Designing a minibinder against RecQ-mediated genome instability protein 2

The binder covers a surface of RecQ-mediated genome instability protein 2 (from Araneoidea) made up of nonpolar side chains on several strands, the N-terminal segment, and a C-terminal helix bearing aromatic and acidic residues. The 78-residue minibinder meets it with a helix, three strands and nearby loops. Every structure and binding outcome here is computed, not measured.

Target sequence: MSLCEKPARKLFINQCTKLVSEGLTANKHRSWTFLHKSQKYPAELIWIQGNIVNVSESQNSFMINDGTGIAVIASANKAPGYGAWITNGQYIMVIGEVLTTESSIEVRALKLTKLSDLNAESLWKLEVKDFWNFLEES

Starting binder: MELSEERLIKLARKVAKKKGFKPFNKDSSLIFAIGKNGVRVYYIEGDKQKEAYIRAKGLSEEQLVEAIEEAFEEIKKQ

Structure prediction before any mutation:
């Protein structure tokens, strides 16, 4: 199953610091897991949202802030959804692959979505919590 | 029968393709969250996000395919 077909995990950026690298796969991708209530969940594909706070001069990368932390979004210009709308202050969804968590949270963009609904930011906190409640529900 | 995450996603993607949903890495994507009792499907197209829930626990494979089809029909109505 390709990376883009794997389940995505809704996370706050500060939760990404808790991801554990399980080493490299045969395809040289890092295998990441998230520990939630003593259970390991694959988190090779993550779903994060935040406000754009810094766009590089090349426009190949930018940072987002979700109120819990800042993540660097790499290879943005190669991801579906990339466009001129990527500007400071815009609220966005990022689906991506975690590259590193050591000095900063860095995510390779696989899909970028402009979020125009004024309620999207306020709802995200509830959506992340609901997502994890759904996964742990028996 | 407990459903493996991989098996359930493969079934759901097969049904989605049959119903004309676009694959990931174009203007749309299907994203799945696998719980113990079922699956949430998120469909993202442009700047719109749609979702549906598939109750999978206790279903035969045939019943599961029918539930997946209903979920995608519900997404189309959104």
């Amino acid at each position: 199953m390709s990376l883009c077909e794997k389940p995505a995990r809704k996370l706050f950026i500060n939760q990404c610091t808790k991801l554990v690298s399980e080493g490299l796969t045969a395809n040289k991708h890092r295998s990441w897991t998230f520990l939630h209530k003593s259970q390991k969940y694959p988190a090779e594909l993550i779903w994060i949202q935040g406000n754009i706070v810094n766009v590089s001069e090349s426009q190949n990368s930018f940072m987002i802030n979700d109120g819990t932390g800042i993540a660097v979004i790499a290879s943005a210009n190669k991801a579906p959804g990339y466009g001129a709308w990527i500007t400071n202050g815009q609220y966005i969804m990022v689906i991506g692959e975690v590259l590193t968590t050591e000095s900063s949270i860095e995510v390779r963009a696989l899909k970028l979505t402009k979020l125009s609904d004024l309620n999207a930011e306020s709802l995200w906190k509830l959506e992340v919590k609901d997502f994890w409640n759904f996964l742990e529900e028996s | 029968m407990e459903l493996s995450e991989e098996r359930l996603i493969k079934l759901a993607r097969k049904v989605a393709k049959k119903k004309g949903f676009k694959p990931f890495n174009k203007d749309s994507s299907l994203i799945f969250a696998i719980g113990k009792n079922g699956v949430r499907v998120y469909y993202i197209e442009g700047d719109k996000q749609k979702e549906a829930y598939i109750r999978a626990k206790g279903l035969s494979e045939e019943q599961l395919v029918e539930a997946i089809e209903e979920a995608f029909e519900e997404i189309k109505k959104q």

Each candidate makes swaps in the incumbent, the best binder so far, and is judged against it. Swaps carry forward only when a candidate becomes the incumbent.

1. What does R13F/V41I do, given that binder Arg13 lies against target Glu5 and hydrogen-bonds to its backbone, while binder Val41 has no lasting target contact? Predicted binding is improved, and this candidate becomes the incumbent. Phe13, on the first helix, keeps the packing without the hydrogen bond, and Ile41 stays off the target. Binder Lys10 and Tyr42 gain contacts with target Met1 and Phe131, respectively, so either swap may help seat the binder.

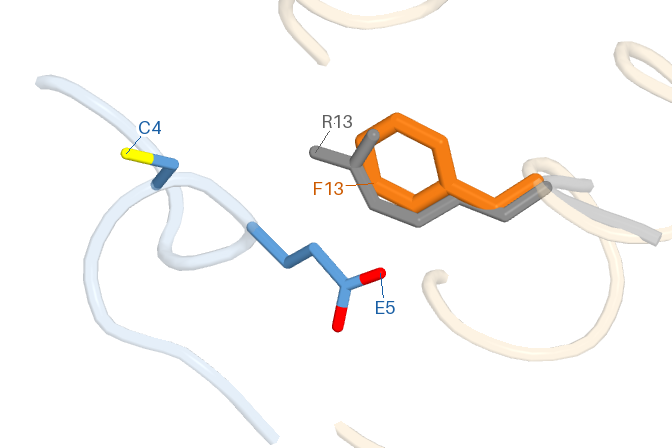
R13F beside target Cys4 and Glu5, with the old side chain gray, the new one orange and target residues blue. Dashes in these pictures mark polar contacts in a single prediction; the text counts only contacts that most of the models share.

2. On the binder's first strand, Phe32 grazes target Pro7, and Ile34 grazes target Phe134 and Leu135. How does F32Y/I34W fare? Predicted affinity decreases sharply. Tyr32 remains marginal, Trp34 rests on target Pro7, and binder Tyr42 loses target Phe131. The added bulk may shift the sheet.

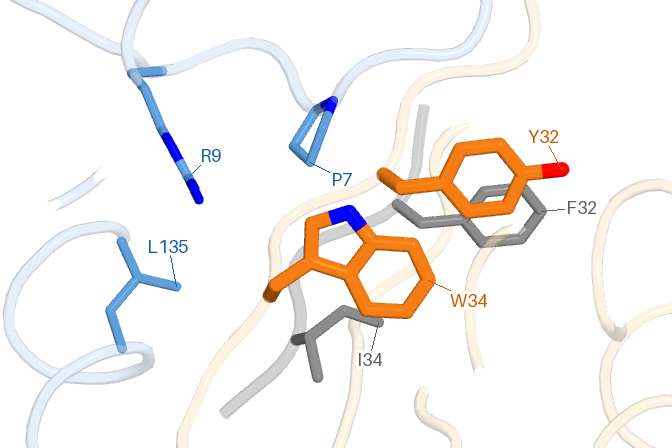
I34W and F32Y with target Pro7, Arg9 and Leu135.

3. What follows from E6F/N37F, where binder Glu6 touches target Met1 and binder Asn37 hydrogen-bonds to the backbone of target Ser138? Predicted binding is greatly reduced. Each ring keeps the old partner, but the hydrogen bond is gone. The target's chain ends probably offer large nonpolar groups little shelter.

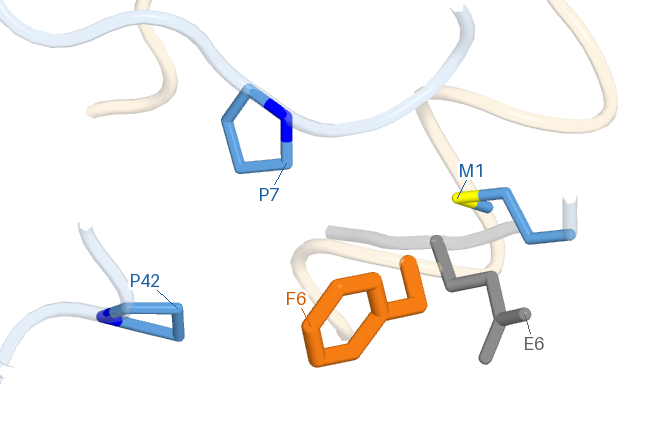
E6F with target Met1, Pro7 and Pro42.

4. Binder Phe24 reaches from a loop to target Cys4, Ile95, Leu110 and Lys111, while binder Arg40 forms a salt bridge with target Asp130 and leans on Phe134. What happens with F24L/R40W? Predicted affinity decreases steeply. The candidate cannot be placed reliably, so its contacts are unknown. Leucine may underfill the nonpolar site, and tryptophan cannot form the salt bridge.

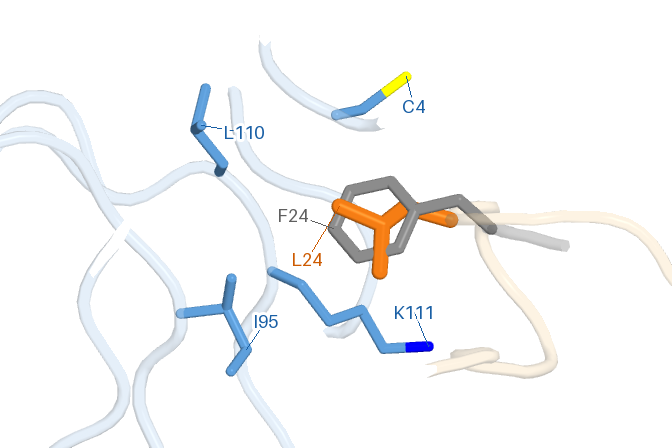
F24L with target Cys4, Ile95, Leu110 and Lys111.

5. How does Y42K/Y53E compare, when binder Tyr42 meets target Lys10, Trp47 and Phe131, and binder Tyr53 meets target Phe134? Predicted binding is much reduced. Lys42 still touches target Trp47 and pairs with Glu127, but sits near the like charge of target Lys10. Glu53 stays on target Phe134, while binder Ile44 and Gln49 lose target Trp47. Repulsion and lost aromatic packing plausibly outweigh the new salt bridge.

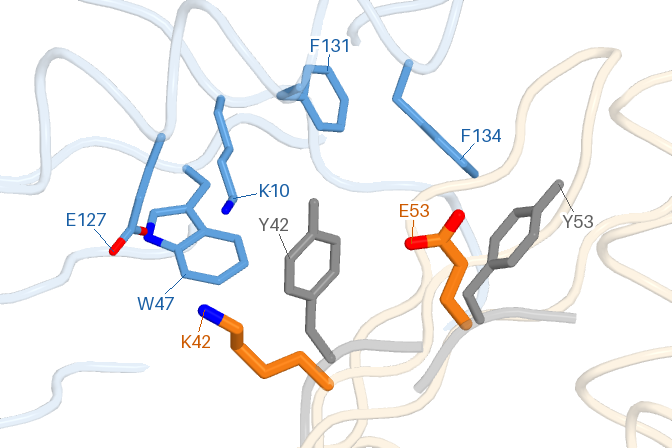
Y42K and Y53E with target Lys10, Trp47, Glu127, Phe131 and Phe134.

6. F24E/K36S replaces the binder's ring beside target Ile95 and Leu110, and its loop lysine against target Glu137 and Ser138. What is the result? There is a large decrease in predicted affinity. Glu24 makes no stable contact, and Ser36 keeps only target Ser138. A carboxylate probably suits the largely nonpolar site poorly, though either swap may contribute.

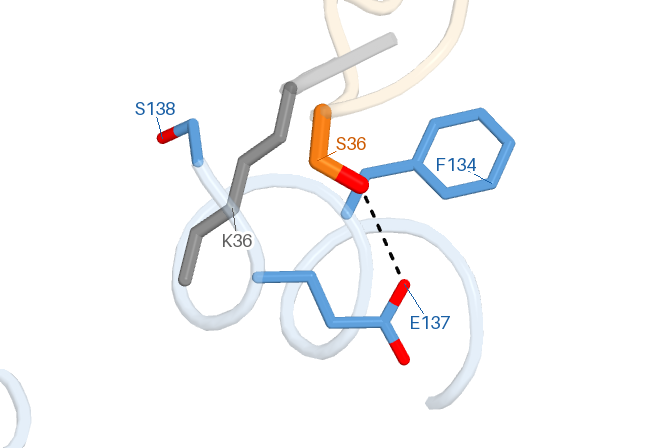
K36S with target Phe134, Glu137 and Ser138, the old binder laid onto the new pose.

7. What comes of K26W/I34L, with binder Lys26 resting on target Pro80 and binder Ile34 skimming target Phe134 and Leu135? Predicted binding is reduced. Both new side chains keep the same partners, so the contacts do not explain the loss.

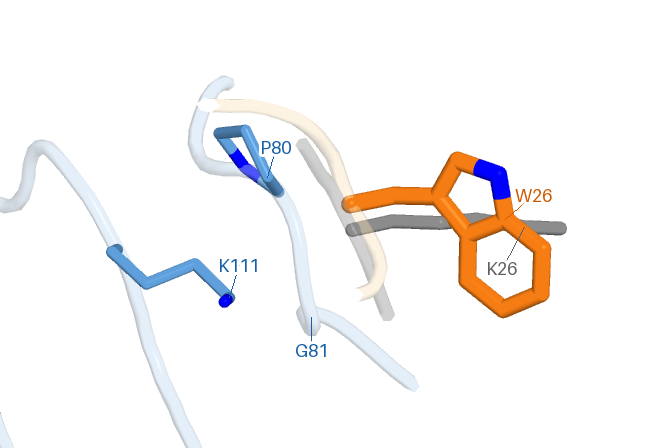
K26W with target Pro80, Gly81 and Lys111.

8. Binder Lys36 lies along target Glu137 and Ser138, and binder Arg40, on the second strand, engages target Asp130 and Phe134. Where does K36F/R40E lead? Predicted affinity decreases greatly. Both positions keep their packing, but the salt bridge disappears, as does binder Tyr42's contact with target Phe131. Placing an acid near target Asp130 is a likely cost.

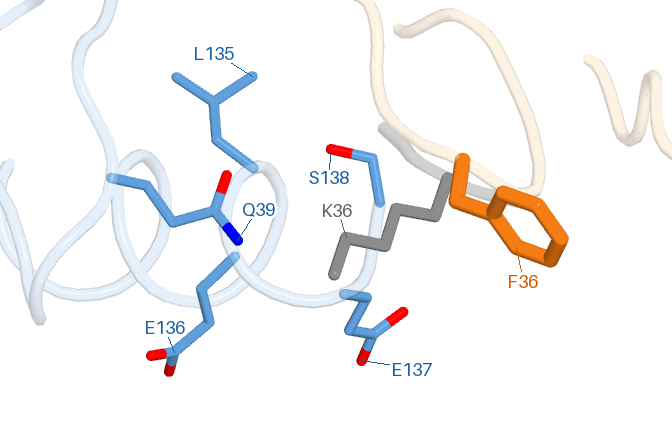
K36F with target Leu135, Glu136, Glu137 and Ser138.

9. What about R40A/Y42R, which changes the binder's partner for target Asp130 and its ring against target Lys10, Trp47 and Phe131? Predicted binding is strongly reduced, and no dependable bound arrangement emerges. Alanine cannot supply the salt bridge, and Arg42, like Lys42 earlier, may be repelled by target Lys10.

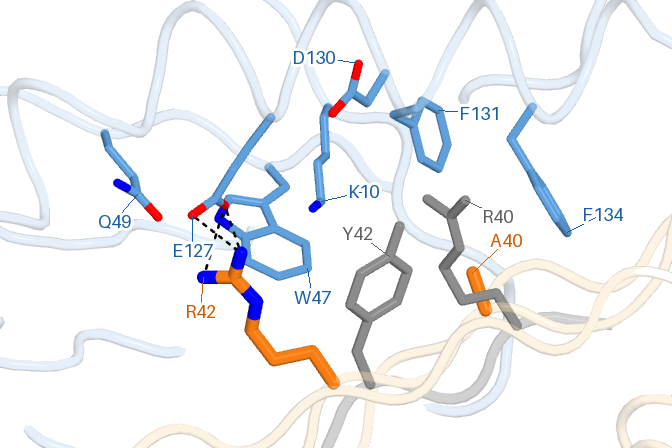
Y42R and R40A with target Lys10, Trp47, Asp130, Phe131 and Phe134.

10. Binder Phe24 sits among target Cys4, Ile95, Leu110 and Lys111, and binder Gly35 just reaches target Phe134 and Leu135. How does F24S/G35I perform? Predicted affinity decreases markedly, and the binder's placement is uncertain. Serine probably leaves the ring's site empty, while isoleucine may crowd the target's helix.

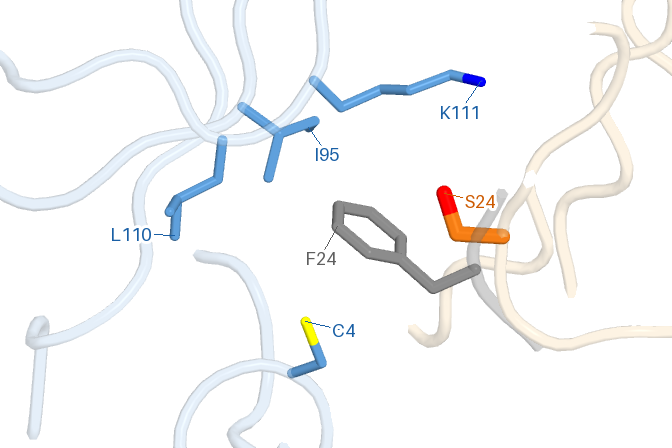
F24S with target Cys4, Ile95, Leu110 and Lys111.

11. What is the effect of F13T/Q49H, where binder Phe13 covers target Glu5 and binder Gln49 touches target Trp47? Predicted binding is reduced. Thr13 only brushes target Cys4, and His49 scarcely reaches target Trp47 and Glu127. Looser packing at either position could be responsible.

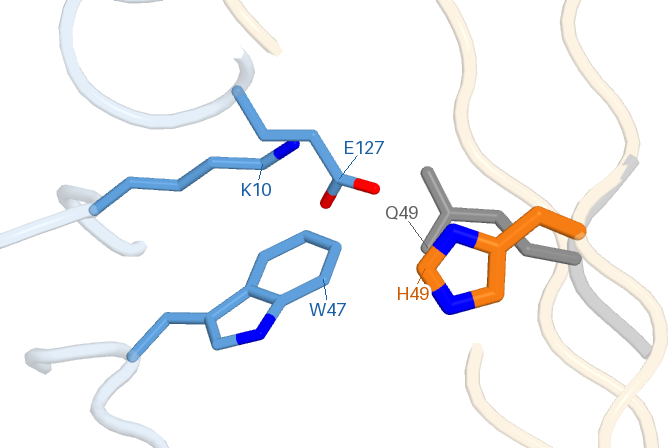
Q49H with target Lys10, Trp47 and Glu127.

12. In the binder's loops, Lys36 contacts target Glu137 and Ser138, and Asp47 skirts target Lys114 through Asp117. What does K36R/D47E bring? Predicted binding is essentially unchanged, so the incumbent stays. The longer Glu47 lies along target Lys114 and Leu115 and hydrogen-bonds to Ser116, but Arg36 loses target Glu137. Gains and losses may cancel.

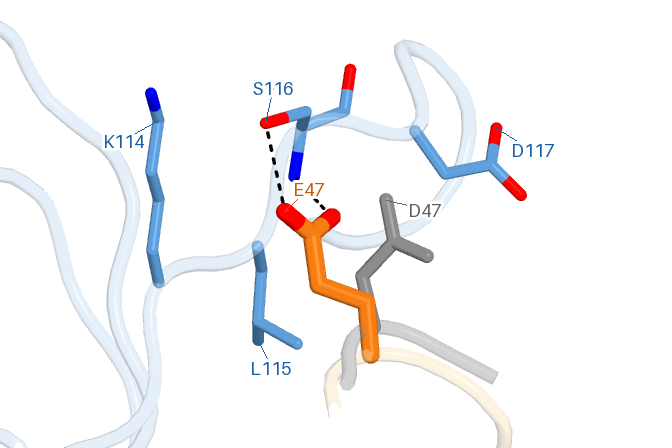
D47E with target Lys114, Leu115, Ser116 and Asp117.

13. How does N25D/A33V fare, when the backbone of binder Asn25 hydrogen-bonds to target Lys111 and binder Ala33 touches target Phe131 and Phe134? Predicted affinity increases, giving a new incumbent. Asp25 loses the hydrogen bond, while Val33 adds target Trp47 to its partners. Backbone hydrogen bonds now join binder Phe32 to target Ala8 and binder Lys36 to target Phe134, and binder Ile34 meets target Pro7. Valine favors strands and may fill the aromatic cluster better, though its effect is not isolated.

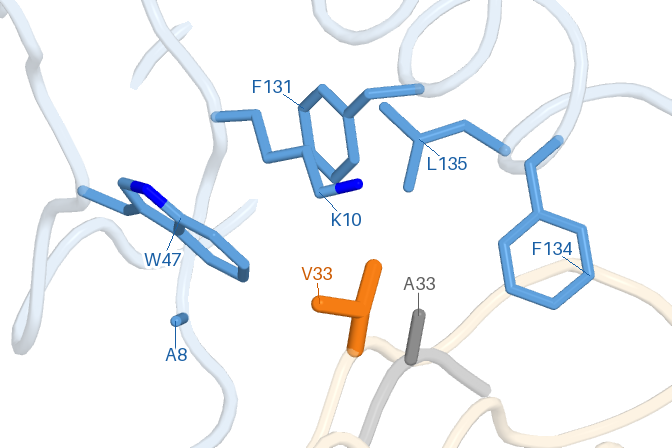
A33V with target Ala8, Trp47, Phe131 and Phe134.

14. Binder Ile34 now rests on target Pro7, and binder Tyr53, on the third strand, rests on target Phe134. What happens with I34N/Y53F? Predicted binding is reduced. Both contacts persist, but binder Lys36 loses its backbone bond to target Phe134 and its contact with Glu136. Asparagine may support the strand less well, or the missing tyrosine hydroxyl may matter.

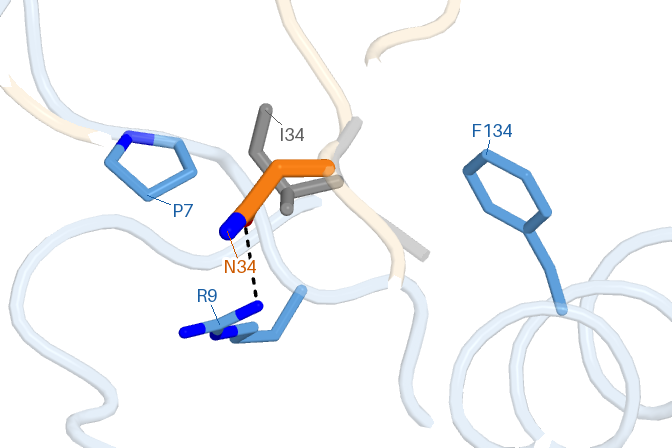
I34N with target Pro7, Arg9 and Phe134.

15. What results from K26F/I31T, with binder Lys26 at the fringe of target Pro80, Gly81 and Lys111, and binder Ile31 against target Trp47 and Ile95? Predicted affinity decreases sharply. Phe26 makes a backbone hydrogen bond to target Lys111 and Thr31 keeps its neighbors, while binder Asp47 loses contacts with target Ser116. A smaller, polar side chain in the nonpolar center is a plausible cause.

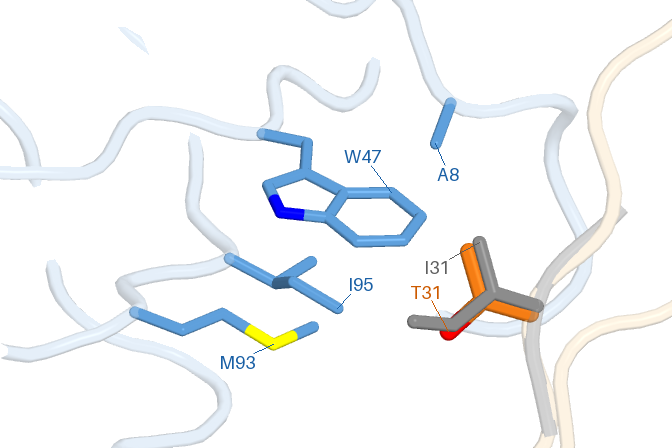
I31T with target Ala8, Trp47, Met93 and Ile95.

16. Binder Phe13 lies on target Glu5, and binder Gly35 lightly touches target Phe134 and Leu135. How does F13H/G35S compare? Predicted binding is about the same, and the incumbent remains. His13 keeps the packing and bonds to the backbone of target Glu5, and Ser35 meets target Phe134. These gains may be offset by binder Lys36 losing its hold on target Phe134, Glu136 and Glu137.

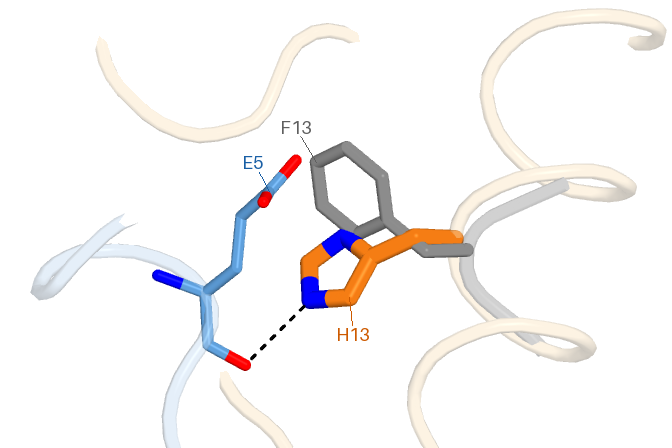
F13H with target Glu5.

17. What does F13R/V33A do, restoring starting residues where the binder touches target Glu5 and the target's cluster of Trp47, Phe131 and Phe134? Predicted affinity decreases. Arg13 regains its hydrogen bond, but Ala33 loses target Trp47, and the backbone bonds to target Ala8 and Phe134 vanish. Since binder Asp25 is still present, those bonds probably depend on Val33, although both reversions may share the cost.

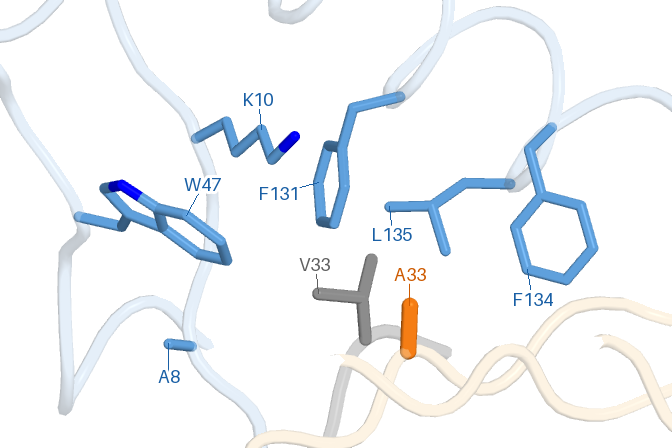
V33A with target Ala8, Trp47, Phe131 and Phe134.

18. Ile9, on the binder's first helix, contacts target Met1 and Pro7, while Gln49, on its third strand, now hardly reaches target Trp47 and Glu127. What follows from I9A/Q49R? Predicted binding is improved, and the candidate takes over as incumbent. Ala9 keeps target Pro7, and binder Lys10 picks up target Met1. Arg49 lies against target Trp47 and forms a salt bridge with Glu127, which may outweigh its closeness to the positive target Lys10.

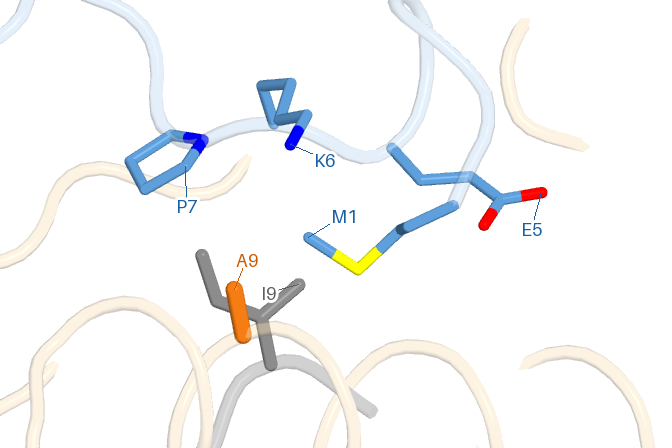
I9A with target Met1, Glu5, Lys6 and Pro7.

The best design overall is candidate 18, which carries I9A/R13F/N25D/A33V/V41I/Q49R. Its predicted binding is greatly improved over the start, and its interface is modelled with confidence.

Final binder: MELSEERLAKLAFKVAKKKGFKPFDKDSSLIFVIGKNGVRIYYIEGDKRKEAYIRAKGLSEEQLVEAIEEAFEEIKKQ

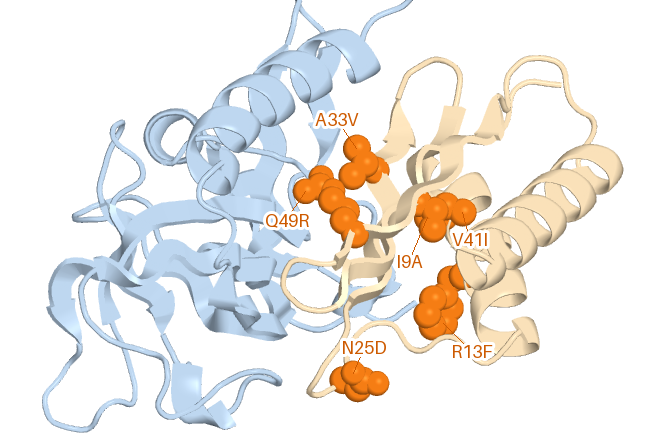
The final complex, with the target pale blue, the binder pale orange and side chains that differ from the start as orange spheres.

The predictions favor a nonpolar binder sheet over target Trp47, Met93, Ile95, Phe131 and Phe134: aliphatic Ile31, Val33 and Ile44, with aromatic Tyr42 and Tyr53. They also favor binder Phe24 beside target Cys4 and Ile95, a ring at binder position 13 against target Glu5, and backbone hydrogen bonds to target Ala8 and Phe134. Around this center, binder Arg40 and Arg49 supply positive partners for target Asp130 and Glu127.

Because the swaps come in pairs, each single-position preference is an inference. With that limit, the predictions argue against replacing binder Phe24 or Arg40, putting a positive charge at binder position 42 or a polar residue at 31, exchanging binder Ile34, and adding phenylalanines that face the target's chain ends.